Side-chain replacements in a minibinder against molluscan survivin

The starting design is a three-helix, 93-residue minibinder that lies along the C-terminal helix of survivin from Mollusca.

Target sequence: MSNNLMSDYYMHLLQYRLESFKVWPFDDDWKCTPQRLAEAGFYHCPTDQEPDAVCCFMCFKELDGWEPTDDPWEEHVKHSPNCPFLKINKPIEELTVEQFIKLEIKRQKNKMQKILDSRRKEFEHHGHAVREEMQRLV

Starting design: GLKRRVRRQIRRLKRAVRRDMRLFDEDSPEYRSAKGNLEFLDEALEKLLASDDEEKLEEMLEFLEEHVEIYVELLREEGRFQRRANRFLGRRR

The predicted pose of the binder on its target:
């Protein structure tokens, strides 16, 4: 039993993104249904404090705080207008091998940048805490 | 004495911060942050060396001895990761 078989690599596929919405907190009468979220490129990445958090498989933008009238595609364009997913006009399954590889390279670069940003932020928070304690002791 | 030991720990930390700073362009926020930290460490050391408060110096030394090695190692690990990521992203070191 591996909880991590749903790695972000499989999130290219709509089916896998949709399957990620196992405990979606809102009713089907909201515009942001799991189906519409998955169609907009999102998969469900909840935390205890943000049970409605979703993440784009391509640009890795994280969104939460959904409201009943929020349209997933429109929110994606609004918050990440340069996402490569928003620029393809056909299903991922219909891409040529060359097109898919080029998209995957962009995805991997976005993923690495996301990881870099997260690690630097954590490191800077630690450094700030050290500096504050030194300031208190000076 | 206490002041010599404090100076040694701050110098270790400065060396690590300078190493990290070299990974970034001079116009980057990371470079400016590191430069600010170096300036802070210089100012802090100057104040500590001028202080006659031995209790404060002992407390600072204890803090530094507990945390500098950890912080230096975090800087080294982050530097290794940054260099690897830069190669993956097609950036010059």
């Amino acid at each position: 039993m591996s909880n991590n078989l749903m790695s972000d690599y499989y999130m290219h596929l709509l089916q896998y993104r949709l399957e990620s919405f196992k405990v979606w907190p809102f009713d089907d009468d909201w515009k942001c249904t799991p189906q519409r979220l998955a169609e907009a490129g999102f998969y469900h990445c909840p935390t205890d404090q943000e049970p409605d958090a979703v993440c784009c498989f391509m640009c890795f933008k994280e969104l939460d705080g959904w409201e009943p009238t929020d349209d997933p595609w429109e929110e994606h364009v609004k918050h990440s207008p340069n996402c490569p997913f928003l620029k393809i006009n056909k299903p991922i399954e219909e891409l040529t091998v060359e097109q898919f590889i080029k998209l995957e390279i962009k995805r991997q670069k976005n993923k690495m940048q996301k990881i870099l940003d997260s690690r630097r932020k954590e490191f800077e928070h630690h450094g700030h805490a050290v500096r504050e304690e030194m300031q208190r002791l000076v | 004495g206490l002041k010599r030991r404090v100076r040694r720990q701050i110098r270790r930390l400065k060396r690590a911060v300078r190493r990290d700073m070299r990974l970034f362009d001079e116009d980057s926020p990371e470079y400016r942050s590191a430069k600010g930290n170096l300036e802070f460490l210089d100012e802090a050391l100057e104040k500590l060396l001028a202080s006659d408060d031995e209790e404060k110096l002992e407390e600072m030394l204890e803090f530094l001895e507990e945390h500098v090695e950890i912080y230096v190692e975090l800087l080294r690990e982050e530097g290794r990761f940054q260099r690897r990521a830069n190669r993956f992203l097609g950036r010059r070191r």

Binder helix 3 follows survivin from Gln108 to Val138, covering its hydrophobic Met112, Leu116, Phe123 and Met134. Helix 2 adds contacts around Arg131 and Met134, while helix 1 reaches Arg120 and Met134. Throughout, residues numbered above 100 are survivin's and the rest are the binder's. All structures and changes in binding here are computed predictions, not measurements. Each design is made from and compared with the best so far, called the parent.

1. L48A shortens a helix 2 leucine that touches Val138, and L75Y replaces a helix 3 leucine lying against Phe123. With both introduced, the predicted verdict for binding is improvement, and this design becomes the parent. Tyr75 still meets Phe123, while Ala48 has no lasting target contact. Met60 moves from Met134 to Val138, Lys56 releases Val138, and Tyr71 gains Val130. Pairing aromatic rings may help, though this design alone cannot separate the replacements.

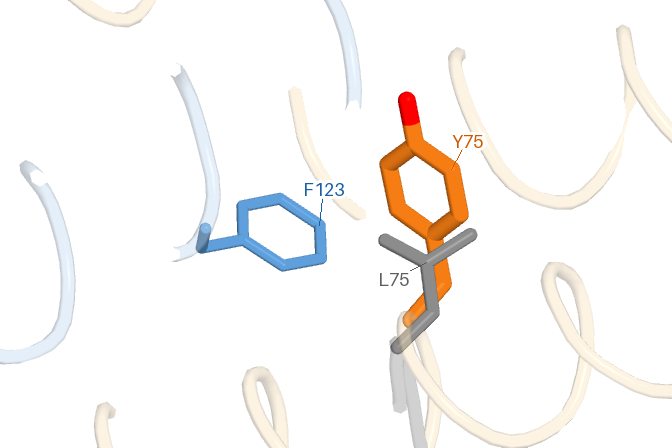
L75Y beside target Phe123, with the old side chain gray, the new one orange and the target blue. Throughout, dashed lines are the polar contacts of just the one model drawn; the text goes by what most predictions agree on, which may be fewer bonds.

2. E30D shortens a helix 2 glutamate resting against Arg120. E78F replaces a helix 3 glutamate that forms a salt bridge with Arg119 and touches Phe123. When the pair is tried, binding drops sharply, per model, and the parent stays. No reliable arrangement of the complex emerges; a rigid ring may fit poorly at 78, but either replacement could be responsible.

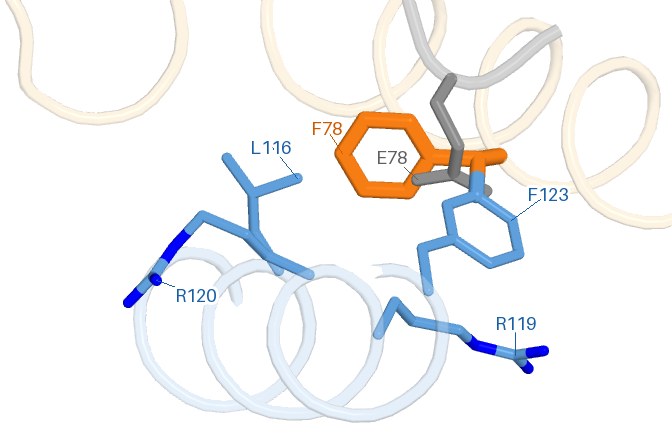
E78F among target Leu116, Arg119, Arg120 and Phe123.

3. S33Y replaces a helix 2 serine hydrogen-bonded to Glu124, and E78Y replaces Arg119's salt-bridge partner. The way I read the prediction, the pair is a large loss for binding, and neither is kept. The binder's placement is uncertain, but either bulky tyrosine could crowd the target helix.

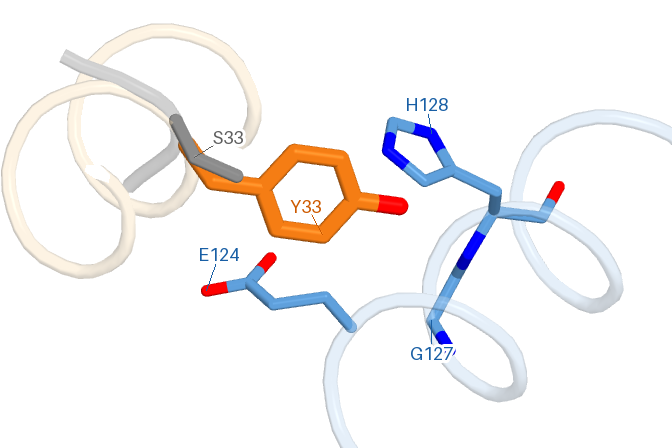
S33Y laid onto the parent's pose, near target Glu124, Gly127 and His128.

4. Y71F removes the hydroxyl from a helix 3 tyrosine touching Val130, while E78F removes the charge facing Arg119. The combination is predicted to strongly disfavor complex formation and is dropped. Its contacts cannot be trusted. Aromatic replacement at 78 is a recurring suspect, though it has not been isolated.

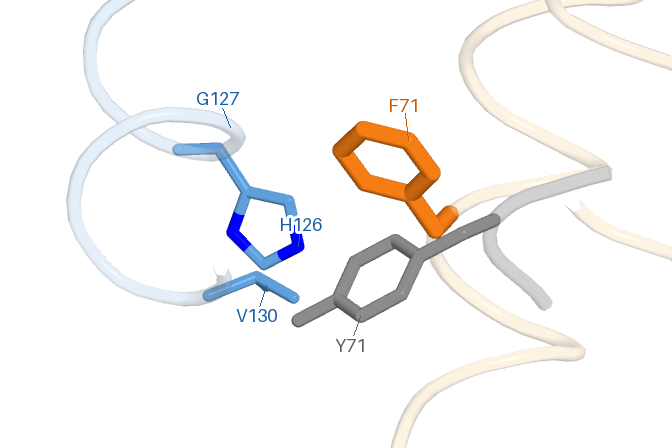
Y71F with target His126, Gly127 and Val130.

5. F40Y adds a hydroxyl to the helix 2 ring lying across Arg131, Met134 and Gln135, and E78F again replaces the glutamate beside Arg119 and Phe123. As far as modelled binding goes, the pair is highly detrimental, so the parent stands. With no dependable structure, I cannot distinguish a poorly accommodated hydroxyl from trouble at 78.

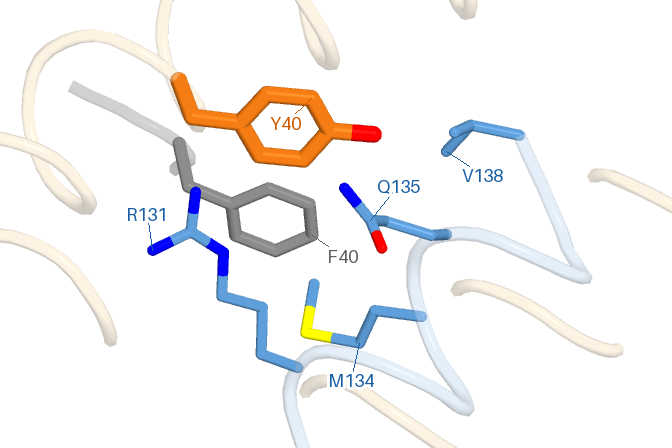
F40Y laid onto the parent's pose, with target Arg131, Met134, Gln135 and Val138.

6. Y75L returns the tyrosine against Phe123 to leucine, leaving Ala48 in place. With this reversal, the computed verdict for binding is severe impairment, and Tyr75 stays. Although the complex is poorly defined, this single change shows that the tyrosine matters in the parent, perhaps by offering Phe123 a broad, flat surface.

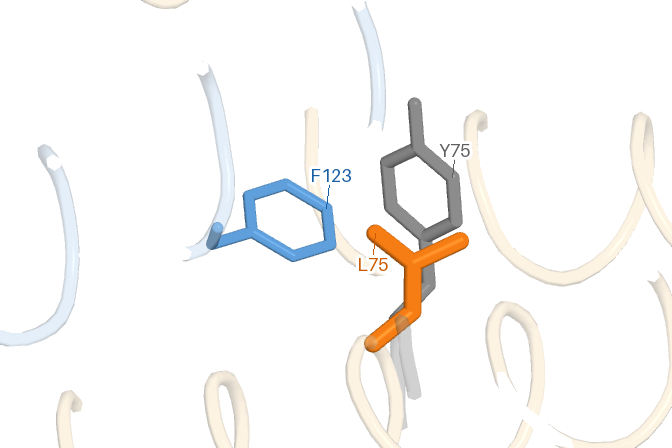
Y75L next to target Phe123.

7. F40A removes the ring covering Arg131, Met134 and Gln135, and E78V puts valine in place of Arg119's partner. Tried together, they make binding fall steeply, per model, and are discarded. The binder finds no clear seat. Alanine may leave a gap over Met134, and beta-branched valine generally suits helices poorly.

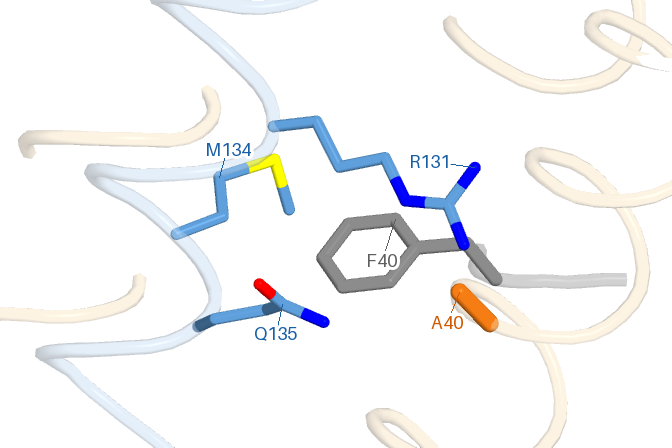
F40A laid onto the parent's pose, facing target Arg131, Met134 and Gln135.

8. On helix 3, F81M replaces a ring contacting Ile115, Leu116 and Arg119, and Q82W enlarges a glutamine touching Leu116. As I see it, the pair is a large predicted loss for binding, and the parent remains. No convincing complex results; lost ring packing or crowding by tryptophan could each contribute.

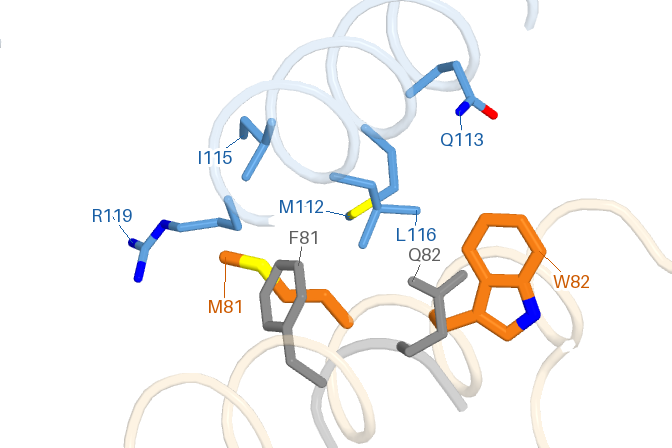
F81M and Q82W with target Met112, Gln113, Ile115, Leu116 and Arg119.

9. F40D puts an acid where phenylalanine meets Arg131, Met134 and Gln135. F88N replaces the helix 3 ring against Gln108, Lys109 and Met112. The pair is expected to heavily disfavor complex formation and is set aside. New contacts are unresolved, but both changes plausibly strip hydrophobic cover from a target methionine.

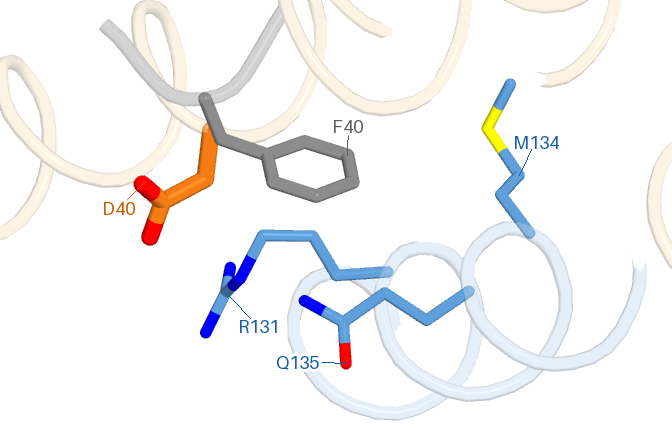
F40D near target Arg131, Met134 and Gln135.

10. Y75V exchanges the tyrosine on Phe123 for a small, branched side chain. For predicted binding to the target, this is detrimental, and tyrosine is retained. The binder cannot be placed with confidence. As with leucine, an aliphatic group seems a poor substitute for the ring.

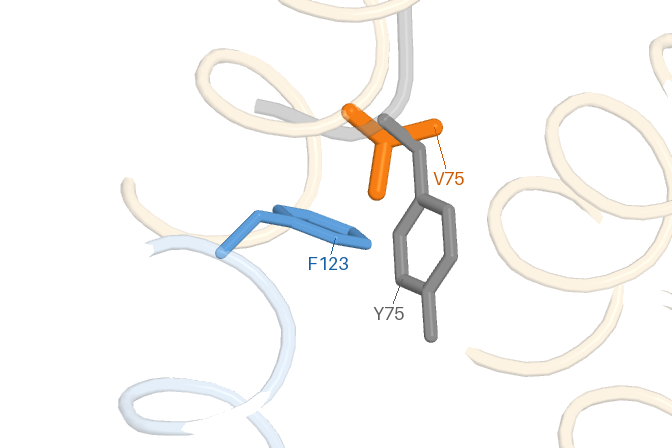
Y75V beside target Phe123.

11. F40I alone replaces the ring spanning Arg131, Met134 and Gln135. With isoleucine introduced, the predicted verdict for binding is major impairment, so Phe40 stays. There is no trustworthy geometry to inspect, but hydrophobicity alone appears insufficient here; the ring's reach and shape probably matter.

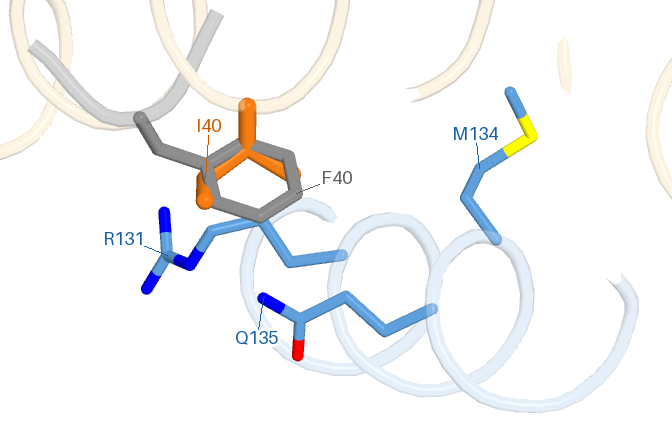
F40I opposite target Arg131, Met134 and Gln135.

12. F40Y adds a hydroxyl by Arg131, Met134 and Gln135, while Y71F removes one from the ring touching Val130. When both are tried, modelled binding plunges, and neither carries forward. The arrangement is again uncertain. Since Glu78 is intact, at least one of these conservative replacements seems poorly tolerated.

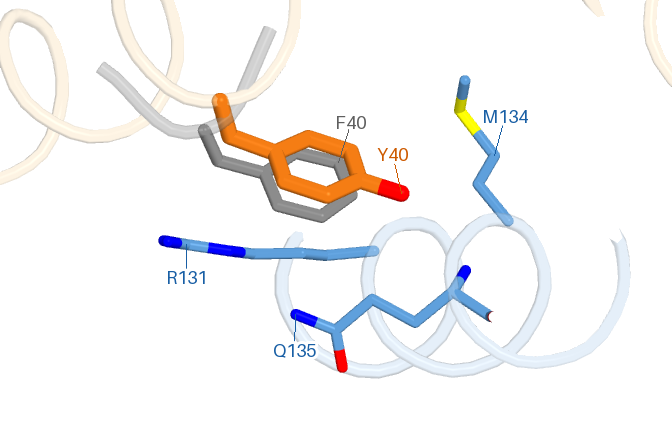
F40Y alongside target Arg131, Met134 and Gln135.

13. G36W enlarges a helix 2 glycine that only grazes Arg131, and Q82Y replaces the glutamine against Leu116. I read the computed result as a large loss for binding, and the parent is unchanged. No well-defined complex appears; either ring might hold the helices too far apart.

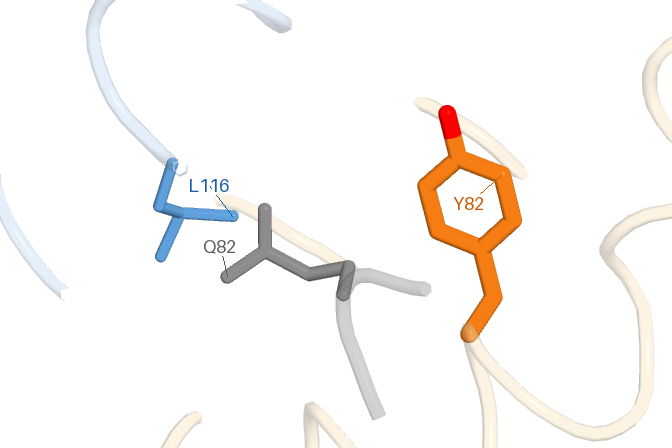
Q82Y laid onto the parent's pose, beside target Leu116.

14. L74K replaces a helix 3 leucine in marginal contact with Phe123. By prediction, it likely favors complex formation, and it joins the parent. Lys74 now rests against His126. Its long hydrocarbon stem may supply packing at the interface edge while its charged tip stays in water.

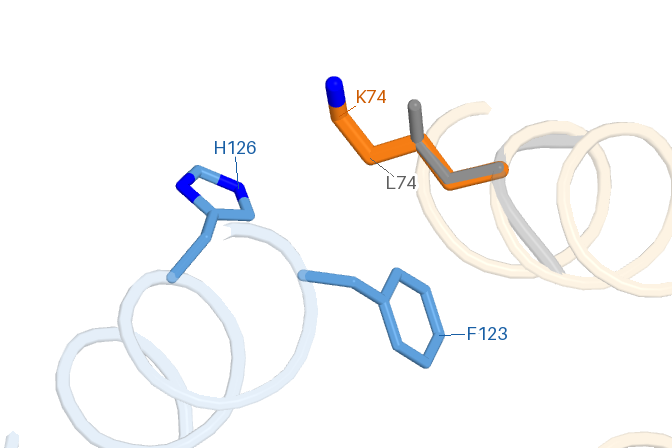
L74K with target Phe123 and His126.

15. D20A removes helix 1's salt bridge to Arg120, and E78L replaces the glutamate that pairs with Arg119 and touches Phe123. As far as predicted binding goes, the pair is beneficial, and both carry forward. Ala20 meets Phe123, and Leu78 lies against Arg119, Arg120 and Phe123. Phe24 gains Phe123, Ile10 gains Met134, and the Leu23 backbone hydrogen-bonds to Arg120. Phe63 loses Leu137, and Tyr71 loses His126 and Gly127. A more hydrophobic enclosure for Phe123 may outweigh the salt bridges, with leucine perhaps fitting where rings or valine would not. Neither replacement can be credited alone.

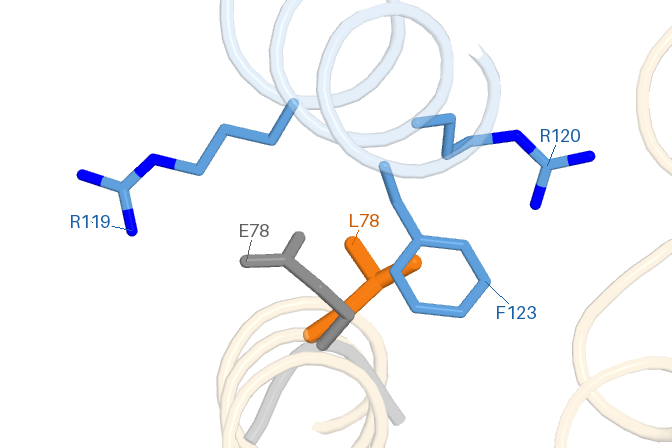
E78L among target Arg119, Arg120 and Phe123.

16. Y71L replaces a tyrosine that, in this parent, leans on Phe123. With leucine introduced, the modelled verdict for binding is severe impairment, so Tyr71 stays. The new contacts are indeterminate, but losing the ring and its hydroxyl may open the enclosure around Phe123.

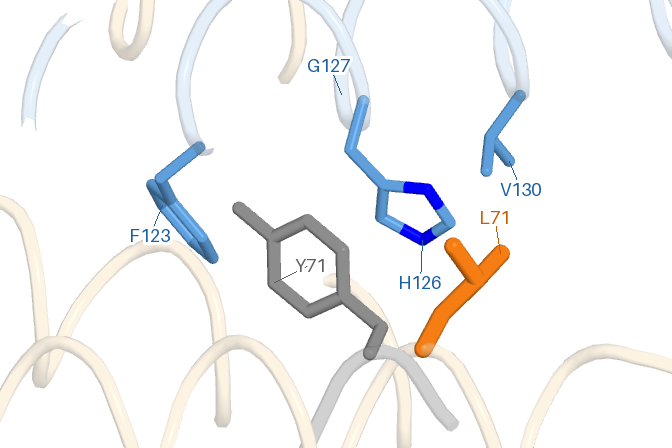
Y71L laid onto the parent's pose, with target Phe123, His126, Gly127 and Val130.

17. L64K puts a charge at a helix 3 position touching Met134, and F88V shrinks the side chain against Gln108, Lys109 and Met112. Tried together, they lower binding greatly, per model, and are rejected. Without a credible structure, a buried charge and lost packing both remain possible causes.

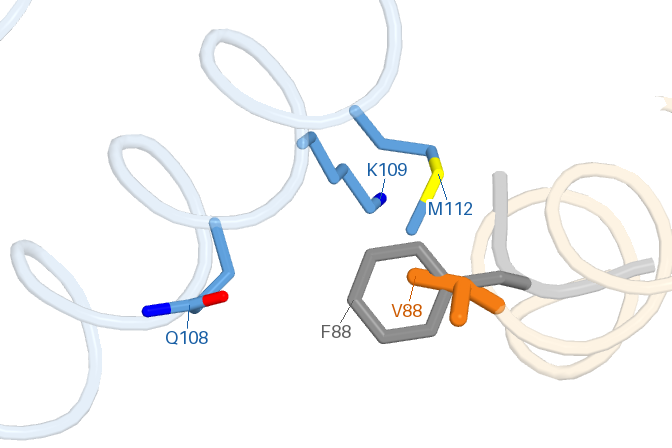
F88V near target Gln108, Lys109 and Met112.

18. K74L restores leucine where lysine contacts Phe123 and His126. This is predicted to strongly disfavor complex formation, so Lys74 stays. The direction agrees with design 14, but the binder has no settled placement, and contacts do not explain the size of the loss.

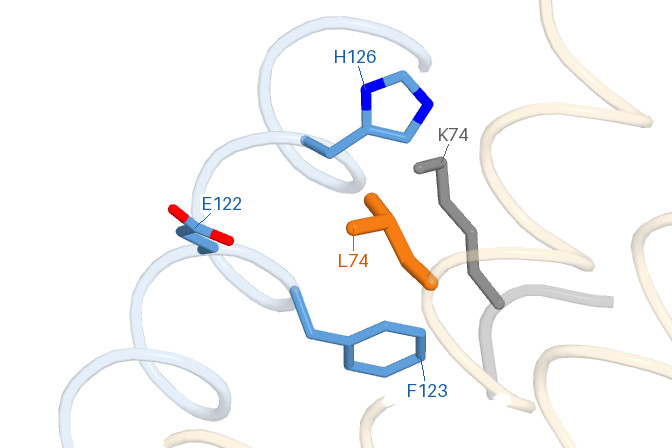
K74L with target Glu122, Phe123 and His126.

The best overall is design 15, which carries D20A, L48A, L74K, L75Y and E78L. Its interface is confidently modelled, and its predicted binding is far better than the starting design's.

Final design: GLKRRVRRQIRRLKRAVRRAMRLFDEDSPEYRSAKGNLEFLDEALEKALASDDEEKLEEMLEFLEEHVEIYVEKYRELGRFQRRANRFLGRRR

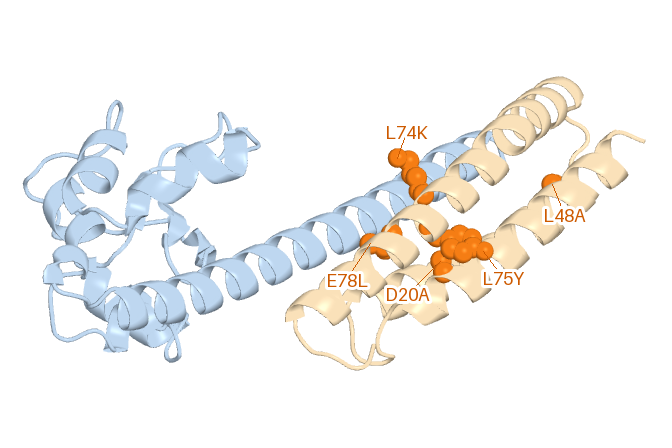
The final complex, with survivin pale blue, the binder pale orange and side chains differing from the start as orange spheres.

The predictions favor a largely hydrophobic enclosure for survivin's Phe123: tyrosines at binder positions 71 and 75, Phe24, and Ala20 together with Leu78 in place of acids. At its edge, by target His126, they prefer lysine to leucine at 74. Over target Met134 they favor phenylalanine at 40, with Met60, Phe63 and Leu64 nearby. Binder Phe81 and Phe88 cover the Met112 and Leu116 patch, though both are varied only in paired replacements.

The clearest things to avoid are aliphatic substitutes for the rings at 40, 71 and 75, and leucine at 74. Paired replacements also argue, less directly, against aromatic bulk at 33, 36, 78 and 82, and against charge at 40 or 64.